The starting design is a nanobody (VHH) directed at a DUF7339 family protein from Lactococcus lactis. No experiment stands behind what follows: structures and binding outcomes alike are predictions.

Target sequence: MTPTEFWMKLEIELANDNMTVAHFLRDIKSKGVTTNIWPYRASKDYPPVSLLKIVDKYFTEDEIYEICKLADRTDHENFALTLHPSKECIDRQRMRRRIKRNIN

Starting nanobody: QVQLVESGGGSVQAGGSLRLSCAASGYTSGIKAMAWFRQAPGKGDERVAVIYVDFGRTNYADSVKGRFTISQDNAKNTVYLQMNSLKPEDTALYYCASYVQVGPYIIKRNWGQGTQVTVSS

Residues are numbered sequentially along each chain, not by an antibody scheme. The nanobody sits mainly on the target helix running through Glu5 to Asn16. From CDR1, Lys32 and Ala33 rest on the target's Met8 and Ile12. From CDR2, Tyr52 and Phe55 lie along the same helix, while Arg57 pairs with the target's Glu5 and Glu66. Framework Arg47 pairs with the target's Glu13. In CDR3, Tyr99, Ile107 and Arg109 cover the target from Glu11 to Asn18, and Tyr105 reaches its Trp38 and Arg41.

Each variant is compared with the template, the best design so far. Mutations are always in the nanobody, and the residues they contact belong to the target.

## Variant 1: positions 32, 55 and 104

This variant has alanine in place of Lys32, asparagine in place of Phe55 and methionine in place of Pro104. Lys32 lies against Met8, Phe55 lies against Glu5 and Met8, and Pro104, in CDR3, has no lasting contact.

The predicted verdict is an improved binder, and it becomes the template. Ala32 touches both Met8 and Ile12, Asn55 keeps only Glu5, and Met104 finds no regular partner. Alanine may suit the nonpolar patch better than lysine, but no one mutation can take the credit.

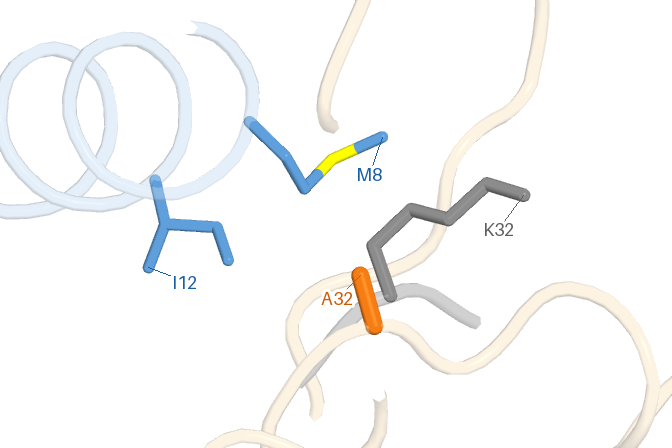
Alanine in place of Lys32 near Met8 and Ile12, with the old side chain gray, the new one orange and target residues blue. Each close-up shows one of several predicted models, with close polar atoms joined by dashes; a bond that most other predictions lack is treated as absent in the text.

## Variant 2: position 55

Threonine goes in place of Asn55, which rests against Glu5.

This variant should bind much less tightly than the template. Thr55 still touches Glu5, while the nanobody's Arg57 trades its salt bridge to Glu63 for one to Glu5. Branching near the backbone may disturb CDR2, though the contacts hardly explain so large a loss.

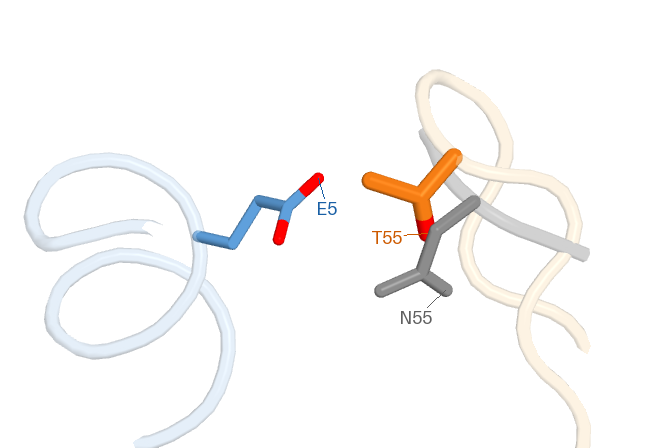
Threonine in place of Asn55, beside the target's Glu5.

## Variant 3: position 109

Here proline stands in place of Arg109, which lies against Asn16 and hydrogen-bonds to that residue, its backbone and Asn18.

Predicted binding goes down sharply, and the nanobody has no reliable placement on the target. Proline cannot donate hydrogen bonds at the helix end, and it may also distort CDR3.

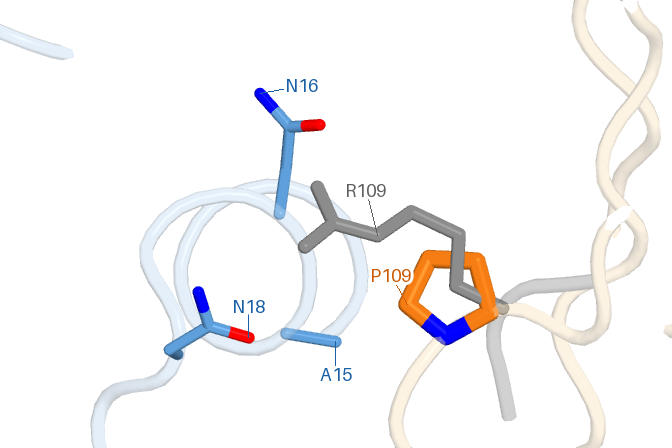
Proline in place of Arg109, with the target's Ala15, Asn16 and Asn18.

## Variant 4: positions 105, 107 and 109

The mutations are aspartate in place of Tyr105, tryptophan in place of Ile107 and glutamine in place of Arg109. Tyr105 leans on Arg41 with a backbone hydrogen bond, Ile107 covers Glu11 and Ala15, and Arg109 holds Asn16 and Asn18.

Once these are introduced, the modelled interaction weakens greatly, leaving no dependable arrangement. A lost ring, added bulk against the helix or a shorter hydrogen-bond donor could each be responsible.

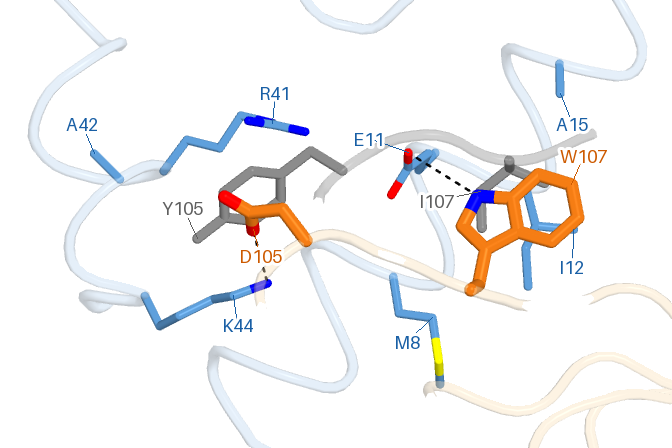
Aspartate in place of Tyr105 and tryptophan in place of Ile107, near the target's Glu11, Ala15 and Arg41.

## Variant 5: position 109

Aspartate goes in place of Arg109, the partner of Asn16 and Asn18.

The mutation is predicted to be highly detrimental to binding, and no convincing complex forms. Aspartate is short and cannot donate hydrogen bonds, and its negative charge probably suits the exposed carbonyls at a helix's C-terminal end poorly.

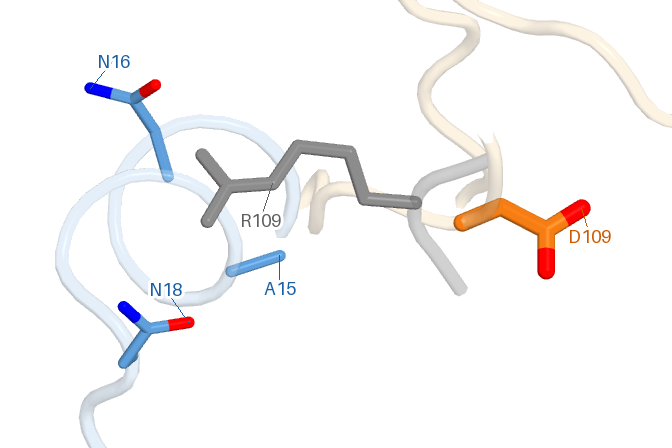
Aspartate in place of Arg109, overlaid on the template's pose beside the target's Asn16 and Asn18.

## Variant 6: position 52

This variant carries lysine in place of Tyr52, which lies over Lys9 and Ile12 and hydrogen-bonds to Glu13.

The computed verdict is a severely impaired binder, with its position on the target uncertain. Lysine could in principle pair with Glu13, but it likely covers Ile12 less well than a ring and brings positive charge near Lys9.

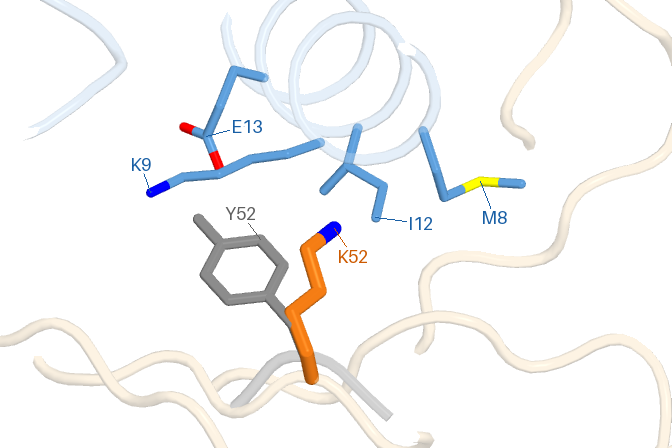
Lysine in place of Tyr52, overlaid on the template's pose near the target's Lys9, Ile12 and Glu13.

## Variant 7: position 57

Isoleucine goes in place of Arg57, which in the template touches Met1 and forms salt bridges with Glu63 and Glu66.

The variant is expected to bind far less tightly than the template, and it settles into no trustworthy pose. A short hydrocarbon side chain offers nothing to the glutamates, so the lost charge pairing is the likely cause.

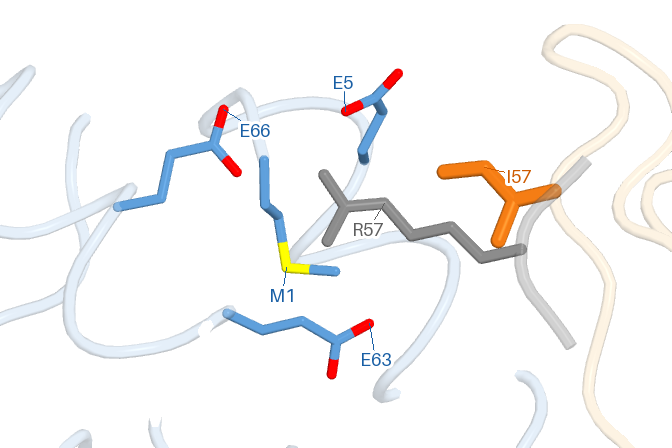
Isoleucine in place of Arg57, with the target's Met1, Glu63 and Glu66.

## Variant 8: position 52

Now arginine stands in place of Tyr52, the ring that meets Lys9, Ile12 and Glu13.

Modelled binding falls steeply, with no secure placement. As with lysine, a flexible cation next to Lys9 seems a poor substitute for an aromatic ring, even with Glu13 nearby.

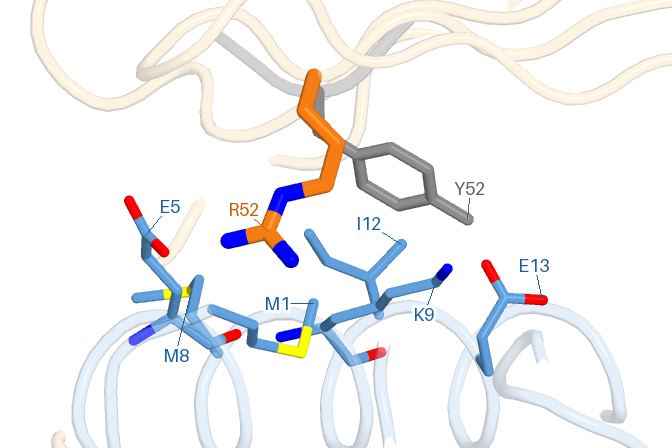
Arginine in place of Tyr52, overlaid on the template's pose near the target's Lys9, Ile12 and Glu13.

## Variant 9: positions 32, 54 and 109

This variant combines tyrosine in place of Ala32, leucine in place of Asp54 and lysine in place of Arg109. Ala32 touches Met8 and Ile12, Asp54 in CDR2 only grazes Glu5 and Met8, and Arg109 hydrogen-bonds to Asn16 and Asn18.

With these introduced, the predicted interaction weakens markedly. Tyr32 keeps the same partners and Leu54 rests on Glu5, while Lys109 touches Asn16 without hydrogen bonding. Losing arginine's bonds would fit the other results at 109, but either remaining mutation may contribute.

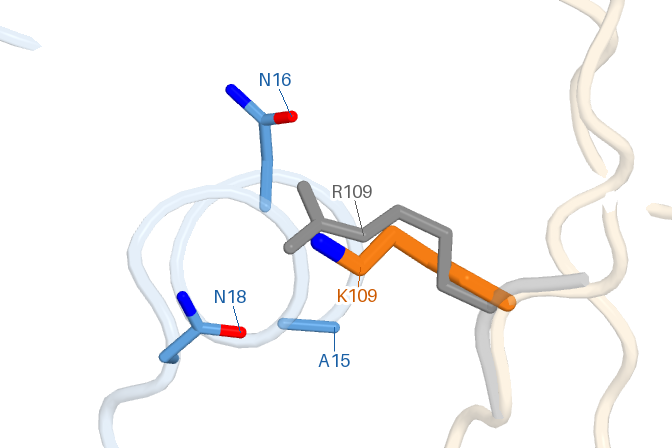
Lysine in place of Arg109, with the target's Ala15, Asn16 and Asn18.

## Variant 10: position 105

Phenylalanine goes in place of Tyr105, which leans on Arg41 and makes a backbone hydrogen bond to it.

The mutation is predicted to be beneficial for binding, and this variant becomes the template. Phe105 nestles among Trp7, Glu11, Leu14, Val21, Phe24, Trp38 and Arg41, with a backbone hydrogen bond to Glu11. Without a hydroxyl to bury, the ring can apparently enter a largely hydrophobic pocket.

Elsewhere in CDR3, Gln101 now meets Met8 and Glu11, and Met104 meets Trp38. Ala32 lets go of Ile12 and Arg109 loses its hydrogen bonds to Asn16, costs that the pocket seems to outweigh.

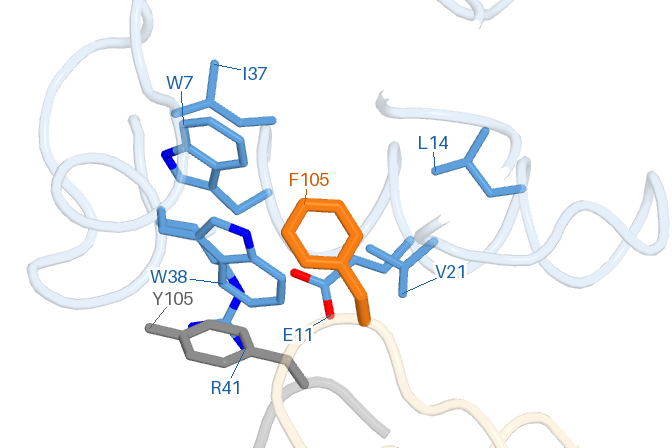
Phenylalanine in place of Tyr105 among the target's Trp7, Leu14, Val21 and Trp38, with the earlier binder overlaid on the new pose.

## Variant 11: position 52

This variant has phenylalanine in place of Tyr52, which covers Lys9 and Ile12 and bonds to Glu13.

The predicted verdict is a roughly equivalent binder, so the template keeps tyrosine. Phe52 preserves the packing and loses the hydrogen bond. Alongside the lysine and arginine results, this suggests that the ring matters much more than its hydroxyl.

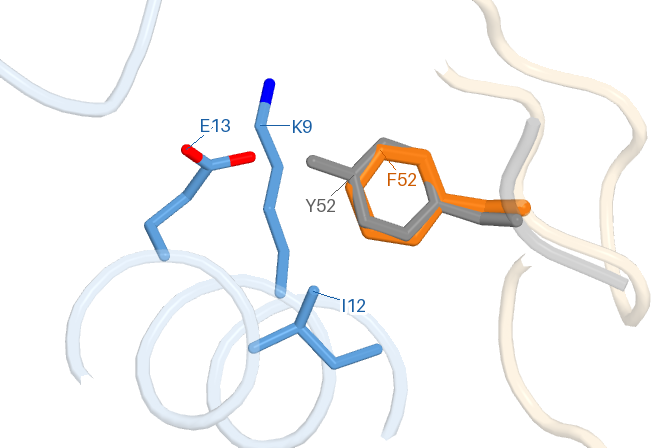
Phenylalanine in place of Tyr52, with the target's Lys9, Ile12 and Glu13.

## Variant 12: position 99

Arginine goes in place of Tyr99, which lies against Ile12 and Asn16 and hydrogen-bonds to the latter.

This variant should bind much more weakly than the template, and its docking is unresolved. Arginine can donate hydrogen bonds, but it probably cannot reproduce tyrosine's close fit against Ile12.

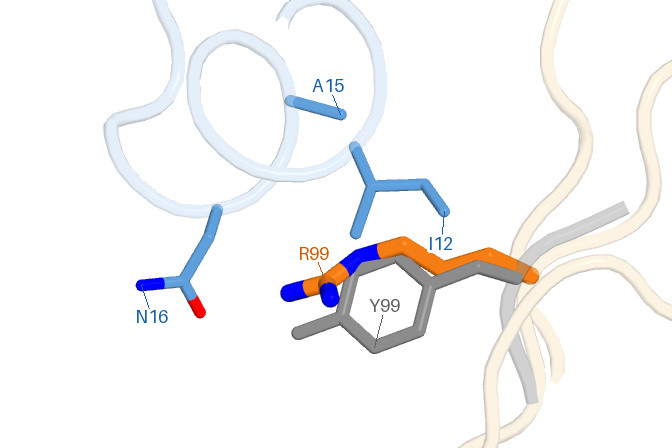
Arginine in place of Tyr99, overlaid on the template's pose near the target's Ile12, Ala15 and Asn16.

## Variant 13: position 33

Here valine stands in place of Ala33, which sits against Ile12.

Computed binding drops heavily. The nanobody shifts, and Val33 keeps no consistent contact. Tyr52 loses Ile12 and Glu13, and Asn55 loses Glu5. There appears to be too little room for a branched side chain, so CDR2 is displaced too.

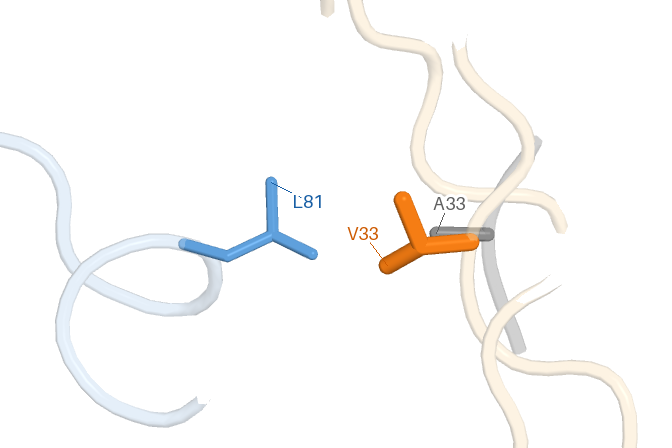
Valine in place of Ala33, with the target's Leu81 and the earlier binder overlaid on the new pose.

## Variant 14: position 104

Valine goes in place of Met104, which now rests on Trp38, Arg41 and Ala42.

Once it is introduced, the modelled interaction persists essentially unaltered, and methionine stays. Val104 keeps Trp38 and Arg41 but misses Ala42, while the nanobody's Asp54 comes near the like-charged Glu5. A smaller nonpolar side chain seems sufficient here.

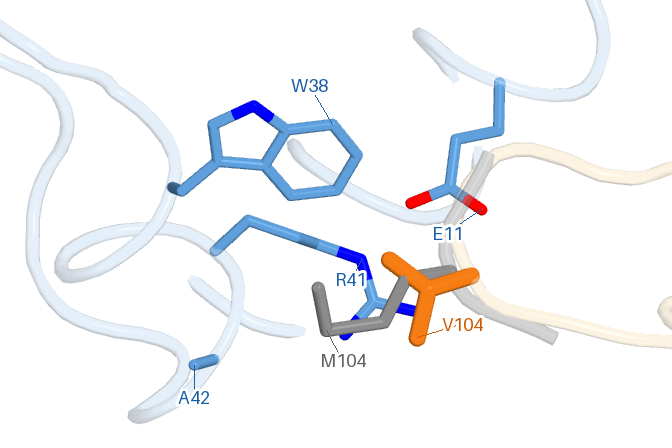
Valine in place of Met104, with the target's Trp38, Arg41 and Ala42.

## Variant 15: position 99

This variant carries tryptophan in place of Tyr99, the partner of Ile12 and Asn16.

The mutation is predicted to harm binding greatly, and no credible pose emerges. Aromatic character alone is apparently not enough: the wider indole may crowd the helix and cannot present tyrosine's hydroxyl to Asn16.

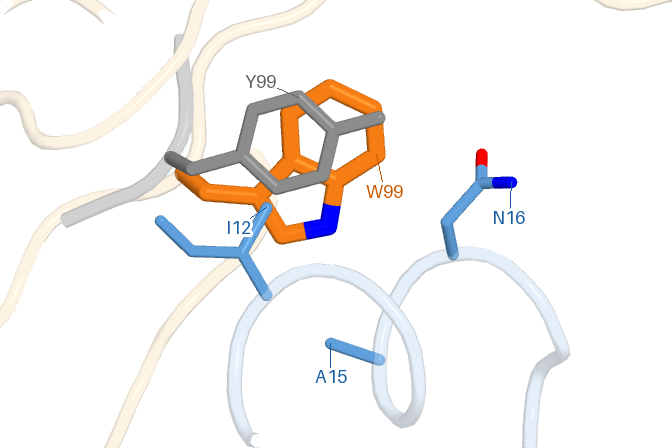
Tryptophan in place of Tyr99, with the target's Ile12, Ala15 and Asn16.

## Variant 16: positions 33, 57 and 105

The mutations are isoleucine in place of Ala33, leucine in place of Arg57 and glycine in place of Phe105. Ala33 touches Ile12, Arg57 meets Met1, Glu63 and Glu66, and Phe105 fills the pocket by Trp7 and Trp38.

The computed verdict is a badly impaired binder with no well-defined placement. Crowding at 33 and lost charge at 57 would echo earlier variants, and glycine would leave the pocket empty, but their shares cannot be separated.

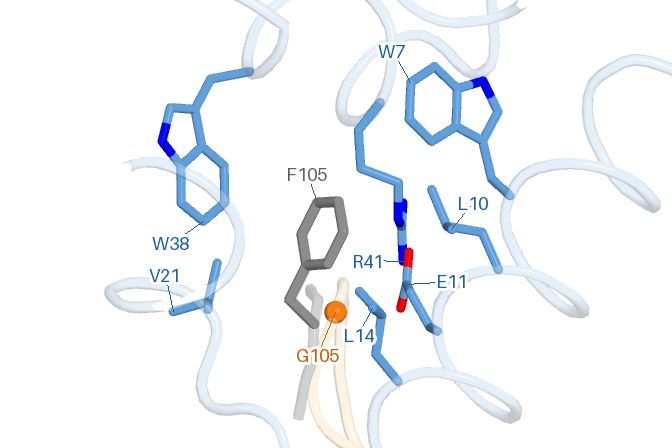
Glycine in place of Phe105, overlaid on the template's pose near the target's Trp7, Leu14, Val21 and Trp38.

## Variant 17: position 101

Serine goes in place of Gln101, which touches Met8 and hydrogen-bonds to Glu11.

This variant is expected to bind more tightly than the template and replaces it. Ser101 keeps Met8 but loses the hydrogen bond, and the nanobody's Asp54 approaches Glu5, like charge to like. These contacts do not explain the gain; perhaps a smaller residue lets CDR3 settle more easily.

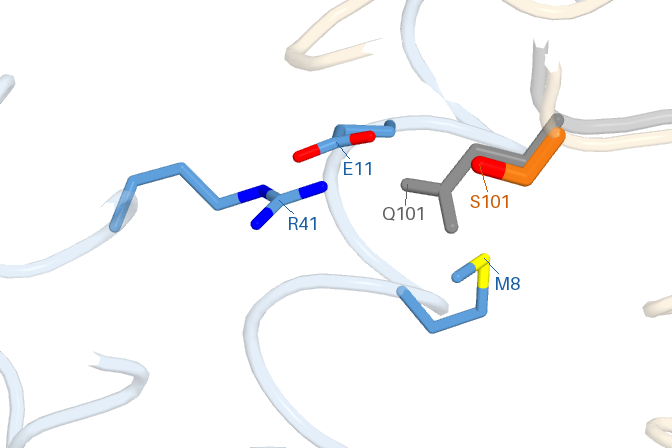
Serine in place of Gln101, with the target's Met8, Glu11 and Arg41.

## Variant 18: position 105

Tyrosine goes in place of Phe105, which sits among Trp7, Glu11, Leu14, Val21, Trp38 and Arg41.

Predicted binding goes down substantially. Tyr105 keeps Glu11, Trp38 and Arg41 but loses Trp7, Leu14, Val21 and the backbone hydrogen bond. Ser101 leaves Met8, and Met104 leaves Arg41 and Ala42. Ala32 regains Ile12 and Arg109 its bonds to Asn16, evidently too little compensation. This reversal supports the inference that the pocket excludes a hydroxyl.

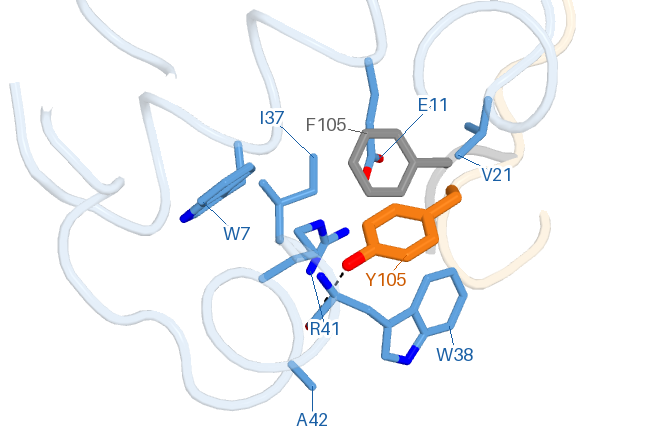
Tyrosine in place of Phe105, with the target's Trp7, Glu11, Val21, Trp38 and Arg41.

## Variant 19: position 104

This variant has arginine in place of Met104, which lies over Trp38, Arg41 and Ala42.

With it introduced, the computed interaction weakens considerably. Arg104 loses Trp38 and only brushes Arg41 and Ala42, although Ala32 regains Ile12. Repulsion from Arg41 and lost nonpolar packing are plausible causes, consistent with valine being tolerated.

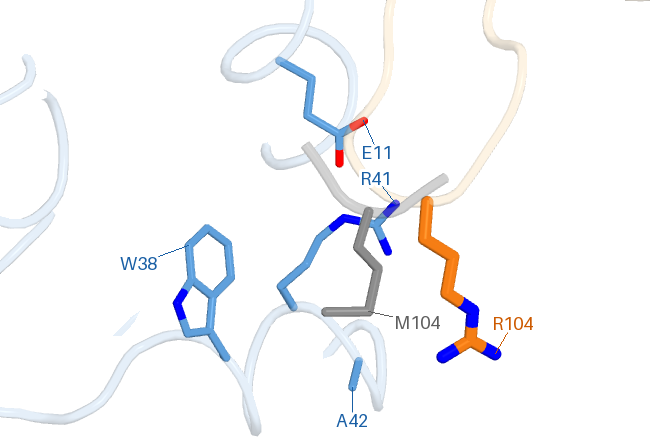
Arginine in place of Met104, with the target's Trp38, Arg41 and Ala42.

## The resulting design

The best design is variant 17, which carries Ala32, Asn55, Ser101, Met104 and Phe105. It is predicted to bind far better than the starting nanobody, with a confidently modelled interface in which Asn55 also hydrogen-bonds to Glu5.

Final nanobody: QVQLVESGGGSVQAGGSLRLSCAASGYTSGIAAMAWFRQAPGKGDERVAVIYVDNGRTNYADSVKGRFTISQDNAKNTVYLQMNSLKPEDTALYYCASYVSVGMFIIKRNWGQGTQVTVSS

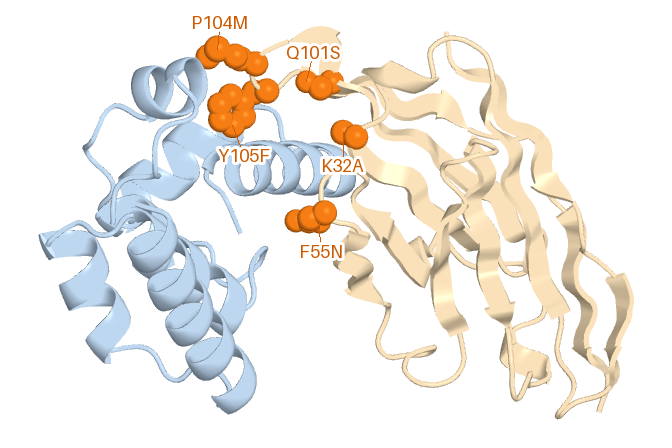
The final complex, with the target pale blue, the binder pale orange and side chains that differ from the start as orange spheres.

## What this target wants

The predictions favor phenylalanine at binder position 105, in the pocket lined by the target's Trp7, Leu14, Val21 and Trp38. Beside it, they favor a nonpolar residue at 104, methionine or valine, and serine over glutamine at 101.

Around the target's Ile12, they favor alanine at binder position 33, tyrosine or phenylalanine at 52, and tyrosine at 99. At the edges, they favor Arg57 facing the target's Glu63 and Glu66, and asparagine over threonine at 55. Arg109 is also preferred, though it is tested only before Phe105 arrives and ends up bonding to Asn18 alone. Ala32 and Ile107 contribute packing but are never tested singly.

The predictions argue against a ring hydroxyl at 105, bulk at 33, arginine or tryptophan at 99, positive charge at 52 or 104, and removing the arginine at 57 or 109.